# Designing a nanobody against a Deinococcus helix-turn-helix protein

## The target and its site

The target was a helix-turn-helix domain-containing protein from Deinococcus, possibly just one domain of it. The binder was a nanobody (VHH), numbered here sequentially along its chain rather than by an antibody scheme. All structures and binding outcomes below were computed, not measured.

Target sequence: MTGHVPDGVPSLLKVGEVSRVLNVSERRVKVWLERGALAHIQPTGRSGARLVTAEALAAFASHCGLPVDWGAVVLV

Starting nanobody: QVQLVETGGGLVQPGGSLRLSCAASGFSIEYLVVGWARQVPGKGLEWVSYISDDGSTYYQDSVKGRFTISRDNAKSTVYLQMNSLKPEDTAVYYCATAPDEDKLGSTGASWGQGTQVTVSS

Predicted structure:
């Protein structure tokens, strides 16, 4: 299993939330988004925020063997 | 099962060469940073080299020009070509993977078991 997304985790995560959940820099997350390594959507057009589904994040983390700290989604 | 396995260590004379391999199984290194650290007798663990997922490299000053790191993502393998070896290169060499260069030294890094390199007359 690719890891279950717990209840209470937002279905869509911003770059900062992905950065905290994976414990990596926002710069690293943006590189992964630009390369298509981590799937995302931009519902407000190409100048809008890039959003990652919690399921895509879990699948990416499993593929790369990375731990996921879902509790970090709420931290500042 | 997720693991890293180092091979290619051994005994070599000063001036000689060795090629270390680090093979990942159970996960992909395609989007990860991979590096080599070494445990020198009587010293702590020190970083030798790492290679980012975009191919950017780092080398400790003492190995620049002698060591070359490379990656083959299709084989989930990273190599360290070590040339012009010196007695001070004697160490256990460990492969490590991490999502970011800043995390190679953290508990979030994945580590291999190590391979011994001995440079002696």
């Amino acid at each position: 299993m690719t890891g279950h997304v717990p209840d209470g985790v937002p279905s869509l995560l911003k770059v900062g939330e992905v950065s905290r959940v994976l414990n990596v820099s926002e710069r690293r997350v943006k590189v992964w988004l630009e390369r298509g390594a981590l799937a995302h959507i931009q519902p407000t057009g190409r100048s809008g925020a890039r959003l990652v589904t919690a399921e895509a994040l879990a699948a990416f983390a499993s593929h790369c063997g990375l731990p996921v700290d879902w509790g970090a989604v709420v931290l500042v | 099962q997720v693991q890293l396995v180092e091979t290619g260590g051994g005994l070599v004379q000063p001036g000689g060469s060795l090629r270390l391999s680090c093979a990942a199984s159970g996960f992909s290194i395609e989007y990860l940073v991979v590096g080599w650290a070494r445990q020198v007798p009587g010293k702590g663990l020190e970083w030798v080299s790492y290679i980012s997922d975009d191919g950017s490299t780092y080398y400790q000053d003492s190995v620049k020009g002698r060591f070359t790191i490379s990656r083959d993502n299709a084989k989930s393998t990273v190599y360290l070509q070590m040339n012009s070896l010196k007695p001070e290169d004697t160490a256990v060499y460990y492969c490590a993977t991490a999502p970011d260069e800043d995390k190679l030294g953290s508990t979030g890094a994945s580590w291999g078991q190590g391979t011994q390199v001995t440079v002696s007359s």

The site combined a largely hydrophobic patch (Trp32, Ala37, Phe60, His63, Cys64 and Leu66), the positively charged Arg28 and Arg35, and a loop running from Asn23 to Ser25. The nanobody's CDR1 covered the patch, CDR2 faced the arginines, and CDR3 reached from the patch to the loop. Each candidate was made from the best design so far, the incumbent, and compared with it.

## The hydrophobic patch and the arginines

With S28L, Y31Q and L32F in place, the first candidate was predicted to underperform the starting design. The binder's Ser28 had shared a backbone hydrogen bond with the target's His63, Tyr31 had nestled among Trp32, Ala37, Phe60, His63 and Cys64, and Leu32 had rested on Cys64 and Leu66. No reliable binding geometry emerged afterwards. Polar glutamine was plausibly a poor substitute for the ring, although both neighbours also grew.

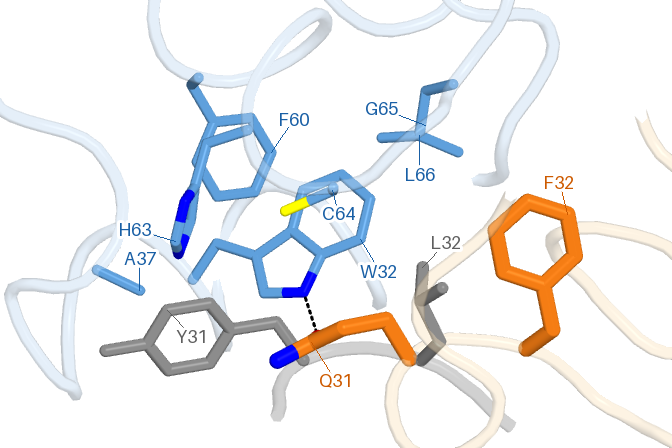
Y31Q and L32F near target Trp32, Phe60, Cys64 and Leu66, with old side chains in gray, new ones in orange and target residues in blue. Here and below, any dashes link polar atoms that lie close in one sampled model; some don't hold up in repeat predictions, and the text doesn't count them.

Following Y31W and P99F, the modelled complex was less stable. The binder's Pro99 had fitted against the target's Val24, Trp32 and Leu66, with its backbone hydrogen-bonded to Arg28. Phenylalanine is larger and lacks proline's backbone constraint, while tryptophan added bulk beside the same Trp32. With the binder's placement now uncertain, neither could be singled out.

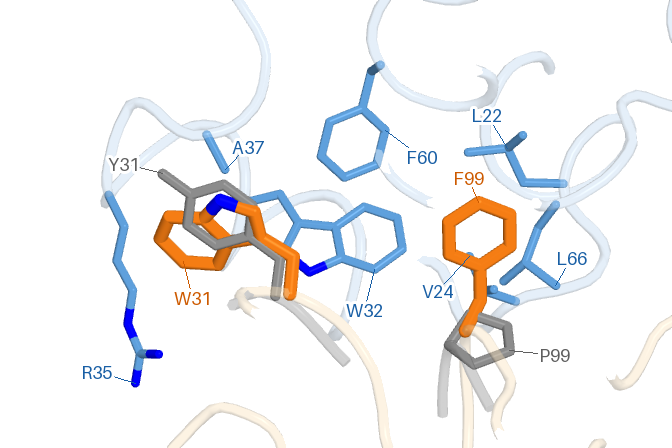
P99F and Y31W beside target Val24, Trp32, Phe60 and Leu66.

Our model suggested that D53M, D54P and D100T hindered recognition of the target. The binder's Asp53 had formed salt bridges with the target's Arg28 and Arg35, Asp54 had paired with Arg35, and Asp100 had hydrogen-bonded to Ser25. The candidate found no dependable position, perhaps because so much negative charge had been removed opposite the arginines.

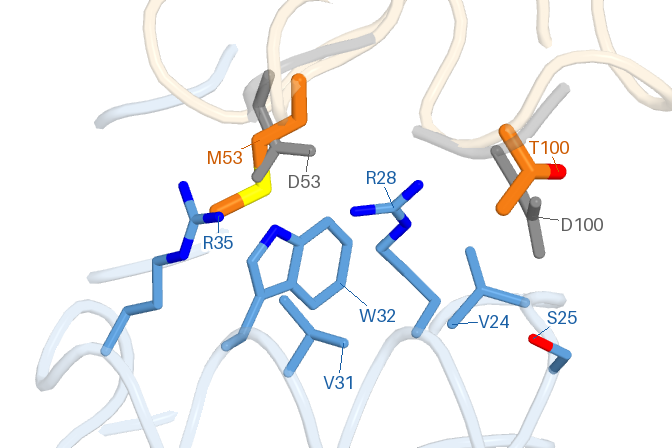
D53M and D100T with target Ser25, Arg28 and Arg35.

The variant carrying F27V, L32V and D54G was, in the model, a weaker binder. Its predecessor's Phe27 and Leu32 had both leaned on the target's Cys64. Valines may have been too short to reach it, and glycine could not replace the salt bridge to Arg35, but the complex was too poorly defined to check either idea.

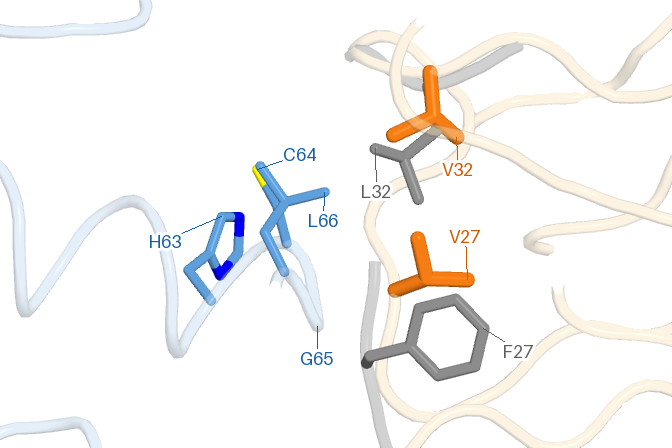
F27V and L32V near target Cys64 and Leu66.

For E30Q, Y31M and P99Q, predicted binding moved downward, and no convincing arrangement remained. The binder's Glu30 had only grazed the target's His63, so the likelier causes were Tyr31 and Pro99, which flanked the target's Trp32. Both rings had been exchanged for flexible chains, which generally cost more to hold in place.

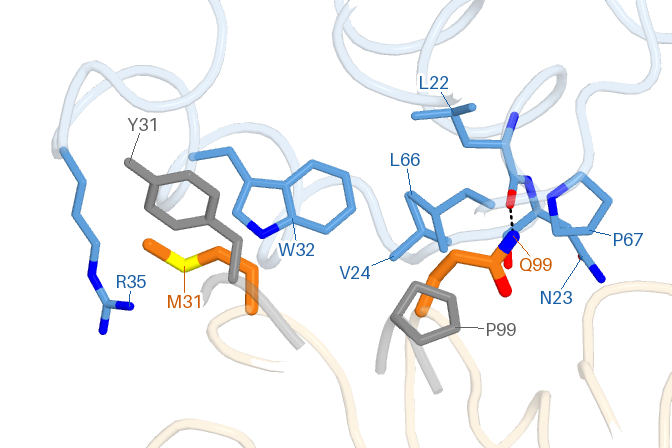
P99Q and Y31M around target Val24, Trp32 and Leu66.

With S28G, Y31L and D53L, the binder was expected to fall short of the incumbent. Glycine may have loosened the backbone that met the target's His63, while the leucines removed the ring from the patch and the charge opposite Arg28 and Arg35. The model could not place this candidate securely, leaving the causes entangled.

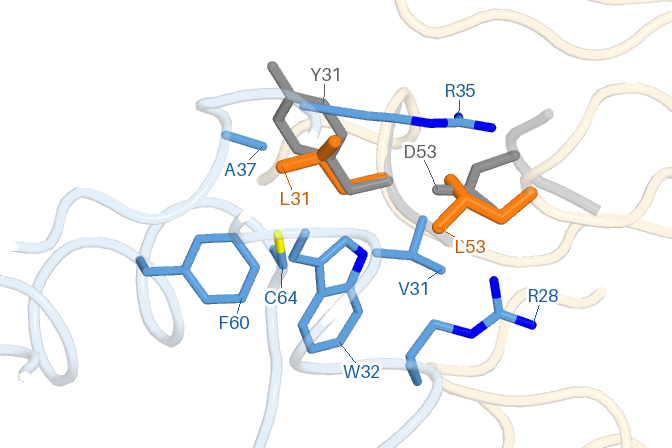
Y31L and D53L near target Arg28, Trp32, Arg35 and Phe60.

## The Asn23 loop and the surrounding surface

After Y31W, K103D and T107G, the computed complex was more stable, and this candidate became the incumbent. The binder's Trp31 kept the backbone hydrogen bond to the target's Trp32 and lay against Trp32, Ala37, Phe60 and Cys64, reaching Arg35 in place of His63. Asp103 gave up lysine's contact with Asn23, and position 107 had no lasting contact either way. The Leu32 contact with target Leu66 and an Asp100 hydrogen bond to target Ser25 also disappeared.

The broader indole ring, well suited to hydrophobic surfaces and arginine side chains, was the most plausible source of the gain, though it was not isolated. Its presence here also cast suspicion on P99F in the earlier pairing.

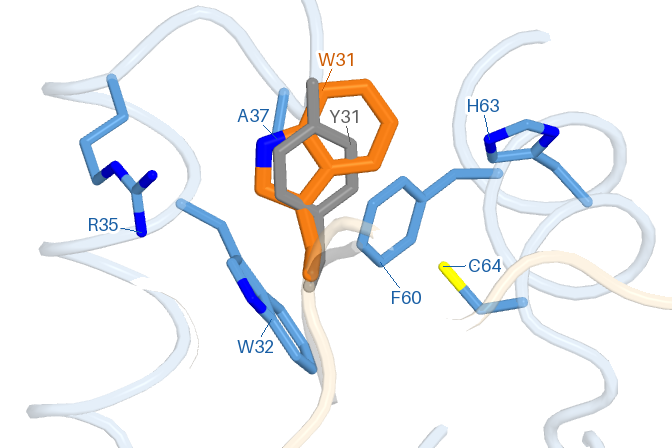
Y31W among target Trp32, Arg35, Ala37, Phe60 and Cys64.

The model indicated that S52R and G108L enhanced recognition, and both were carried forward. The binder's Ser52, initially hydrogen-bonded to the target's Arg28, had already lost that contact in the incumbent, and Arg52 made no persistent contact either. Leu108 reached the target's Asn23, which glycine had not touched. That added surface may explain the improvement, although an indirect effect of Arg52 remained possible.

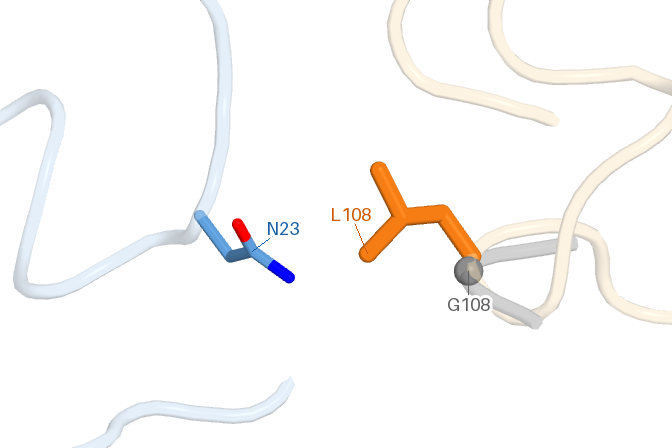
G108L beside target Asn23.

The D54S, D100Q and D102G variant appeared weaker in the predicted complex. Binder position 54 by now only brushed the target's Arg35, as either residue, and position 102 stayed clear of the target. Gln100 kept aspartate's contact with Arg28 and added a hydrogen bond to Ser25. The contacts did not explain the decline, though lost negative charge near the arginines might have contributed.

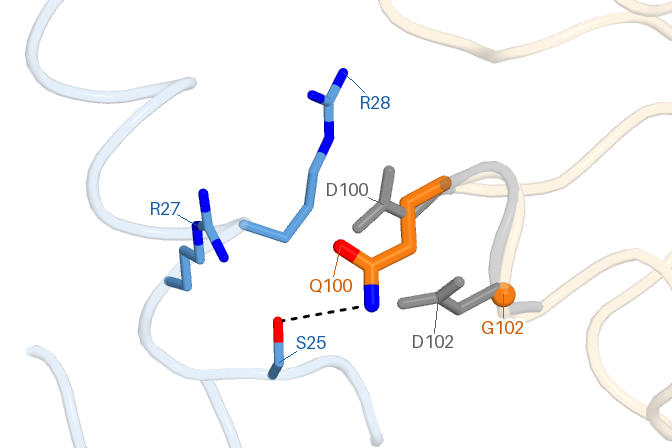
D100Q and D102G near target Ser25, Arg27 and Arg28.

For D54S and D100Q alone, the predicted direction was also downward. The binder's Gln100 again bonded to the target's Ser25, and Ser54 again skimmed Arg35. D102G was therefore not needed for a decline, and an added hydrogen bond did not guarantee a better design.

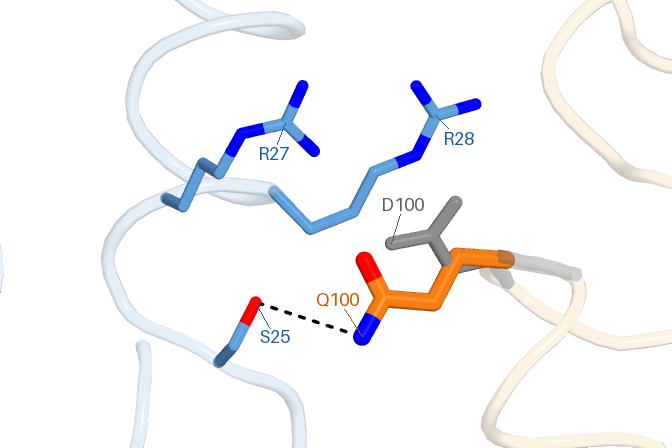
D100Q with target Ser25, Arg27 and Arg28.

With D54S, A98G and D103K, the binder was predicted to outperform the incumbent, and it took its place. Ser54 remained marginal and position 98 made no regular contact, but the restored Lys103 lay against the target's Asn23. The binder's Leu108 moved from Asn23 to Gly65, forming a backbone hydrogen bond there. Leu32 regained the target's Leu66, while Trp31 stopped packing against Trp32.

Glycine's flexibility or the returning lysine may have let CDR3 settle differently. Since D54S had appeared in both gains and losses, its own effect was unresolved.

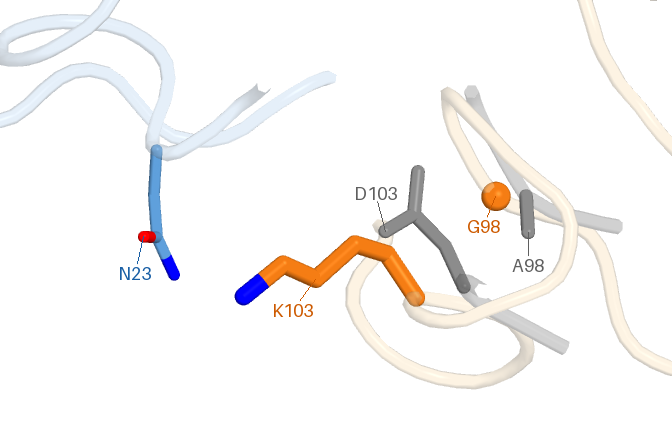
D103K and A98G with target Asn23.

## CDR1 and its neighbouring loops

Following L32W and V33Y, the modelled complex was far less stable and had no well-defined geometry. The binder's Leu32 had fitted against the target's Cys64 and Leu66, while Val33 had hardly reached Arg28. Adjacent large aromatics may have overcrowded this region. Phenylalanine and valine at position 32 had also accompanied losses, consistent with leucine being a suitable size.

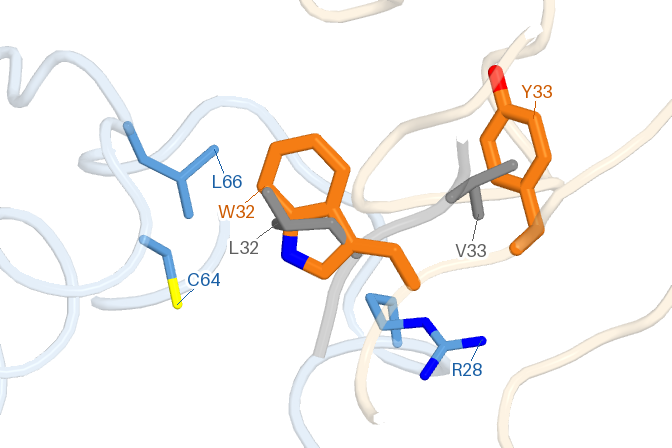
L32W and V33Y near target Arg28, Cys64 and Leu66.

Our model suggested that F27W, S28R and S54V severely hindered recognition. The binder's Phe27 had covered the target's Cys64 and Gly65, and Ser28 had held its backbone against His63, whereas Ser54 was peripheral. Larger side chains could have disturbed that close approach, but no trustworthy placement was available to show it.

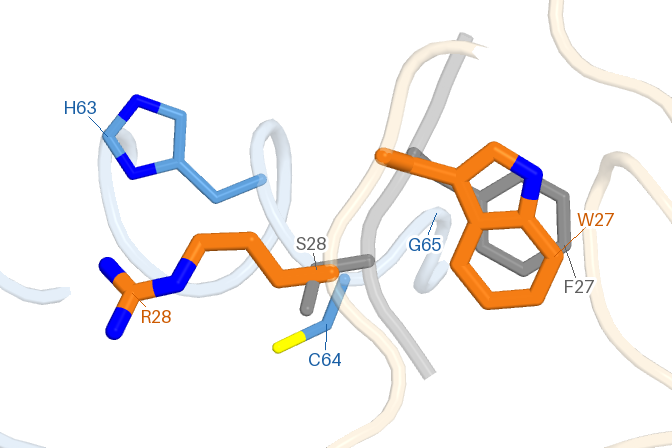
F27W and S28R beside target His63, Cys64 and Gly65.

The W31Y, V34A and S54D variant was modelled as a much weaker binder. Its Tyr31 kept the backbone hydrogen bonds to the target's Arg28 and Trp32 but traded Arg35 for His63. Asp54 did not recover its original salt bridge, and position 34 had no sustained target contact. The binder's Leu108 left Gly65 for Asn23, where Lys103 exchanged packing for a hydrogen bond. The smaller ring, or weaker internal support from Ala34, may have unsettled the loops.

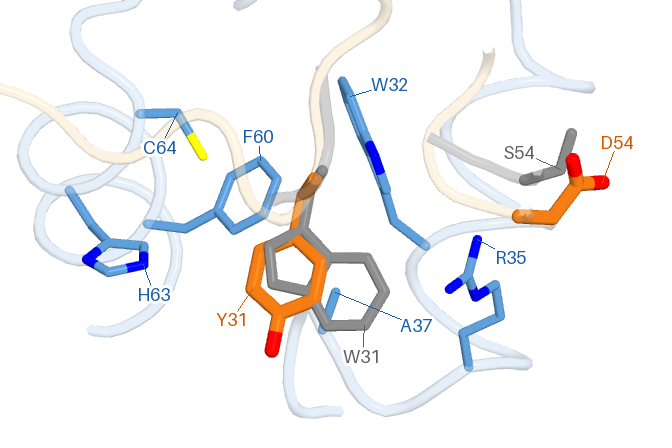
W31Y and S54D near target Trp32, Arg35, Phe60 and His63.

For D100Q and S106T, predicted binding stayed about level, so the incumbent was retained. The binder's Gln100 still met the target's Arg28, and added contact with Val24 and a hydrogen bond to the Ser25 backbone. Position 106 only grazed Pro67 as either residue. Glutamine's new interactions may simply have offset the loss of charge.

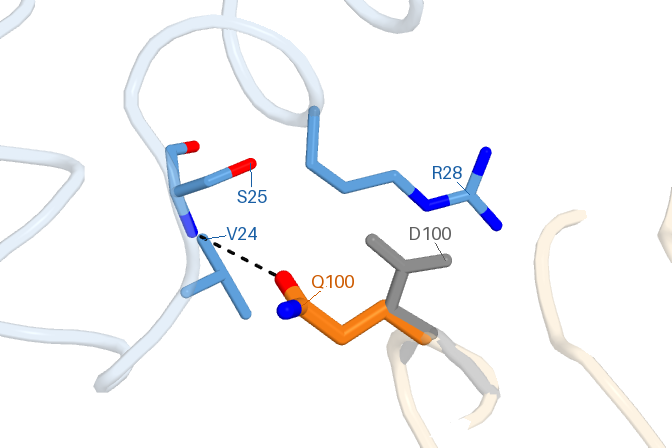
D100Q against target Val24, Ser25 and Arg28.

With S28T, V33Q and P99L, the binder was predicted to fall far below the incumbent, and its position became uncertain. Threonine put a branched side chain where the binder approached the target's His63, and glutamine lengthened a residue at the fringe of Arg28. Leucine was hydrophobic enough for Val24, Trp32 and Leu66, but may have lacked the shape and rigidity of Pro99.

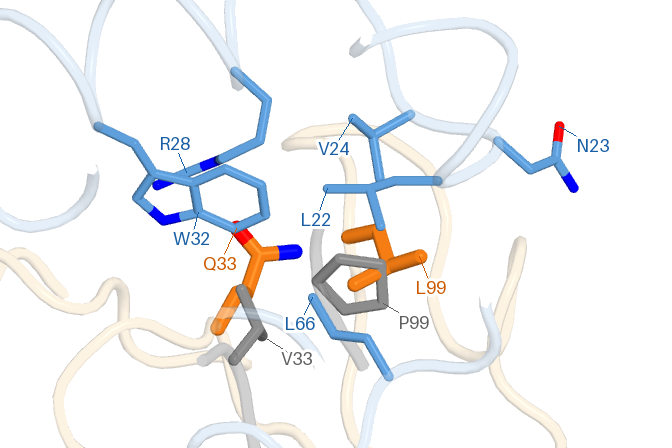
P99L and V33Q near target Val24, Arg28, Trp32 and Leu66.

Following W31Y and R52D, the computed complex was less stable. The binder's Tyr31 kept its backbone hydrogen bonds and packed against the target's Trp32, but lost Arg35. Asp52, like arginine before it, made no lasting contact despite the target's positive charges. Both returns to tyrosine had thus lost Arg35 and fared worse, supporting tryptophan without isolating its effect.

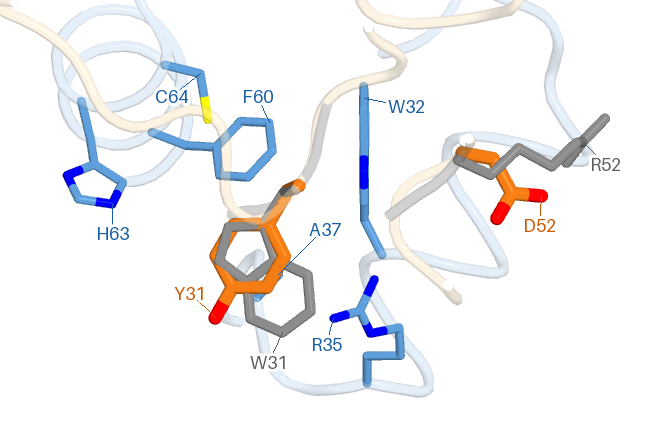
W31Y and R52D with target Trp32, Arg35, Ala37 and Phe60.

## What the target wants from a binder

The best design overall came from the eleventh candidate. It carried Y31W, S52R, D54S, A98G, T107G and G108L, with Lys103 restored. It was predicted to bind far better than the start, with moderate confidence in the modelled interface.

Final nanobody: QVQLVETGGGLVQPGGSLRLSCAASGFSIEWLVVGWARQVPGKGLEWVSYIRDSGSTYYQDSVKGRFTISRDNAKSTVYLQMNSLKPEDTAVYYCATGPDEDKLGSGLASWGQGTQVTVSS

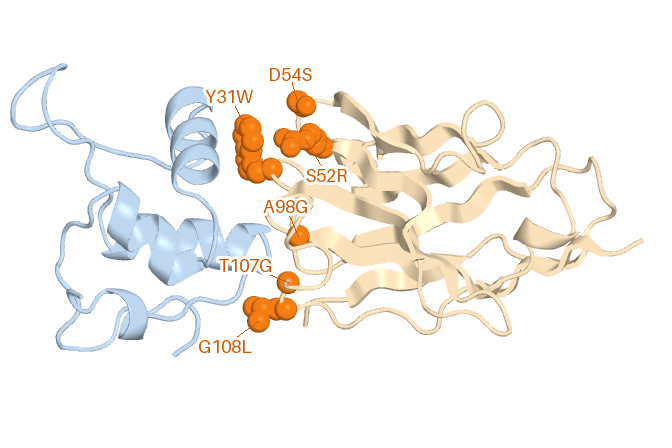
The whole final complex, with the target in pale blue, the binder in pale orange and side chains that differ from the start as orange spheres.

The predictions favored a broad aromatic at binder position 31, preferably tryptophan, spanning the target's Arg35, Ala37, Phe60 and Cys64. Around it they favored Phe27 and Leu32 against Cys64, and a small Ser28 whose backbone met His63. The acidic Asp53 complemented Arg28 and Arg35, whereas position 54 did not need a charge.

In CDR3, the favored arrangement had the compact, rigid Pro99 against the target's Val24, Trp32 and Leu66, and the long Lys103 on Asn23. The hydrophobic Leu108 lay along Gly65, Leu66 and Pro67, with a backbone hydrogen bond to Gly65.

Because mutations always came in groups, these preferences remained inferences. The predictions argued against a non-aromatic residue at binder position 31, extra bulk at 27, 28, 32 or 33, shortening 27 or 32, and replacing Asp53 or Pro99. They also gave no reason to pursue a hydrogen bond to the target's Ser25 with glutamine at position 100.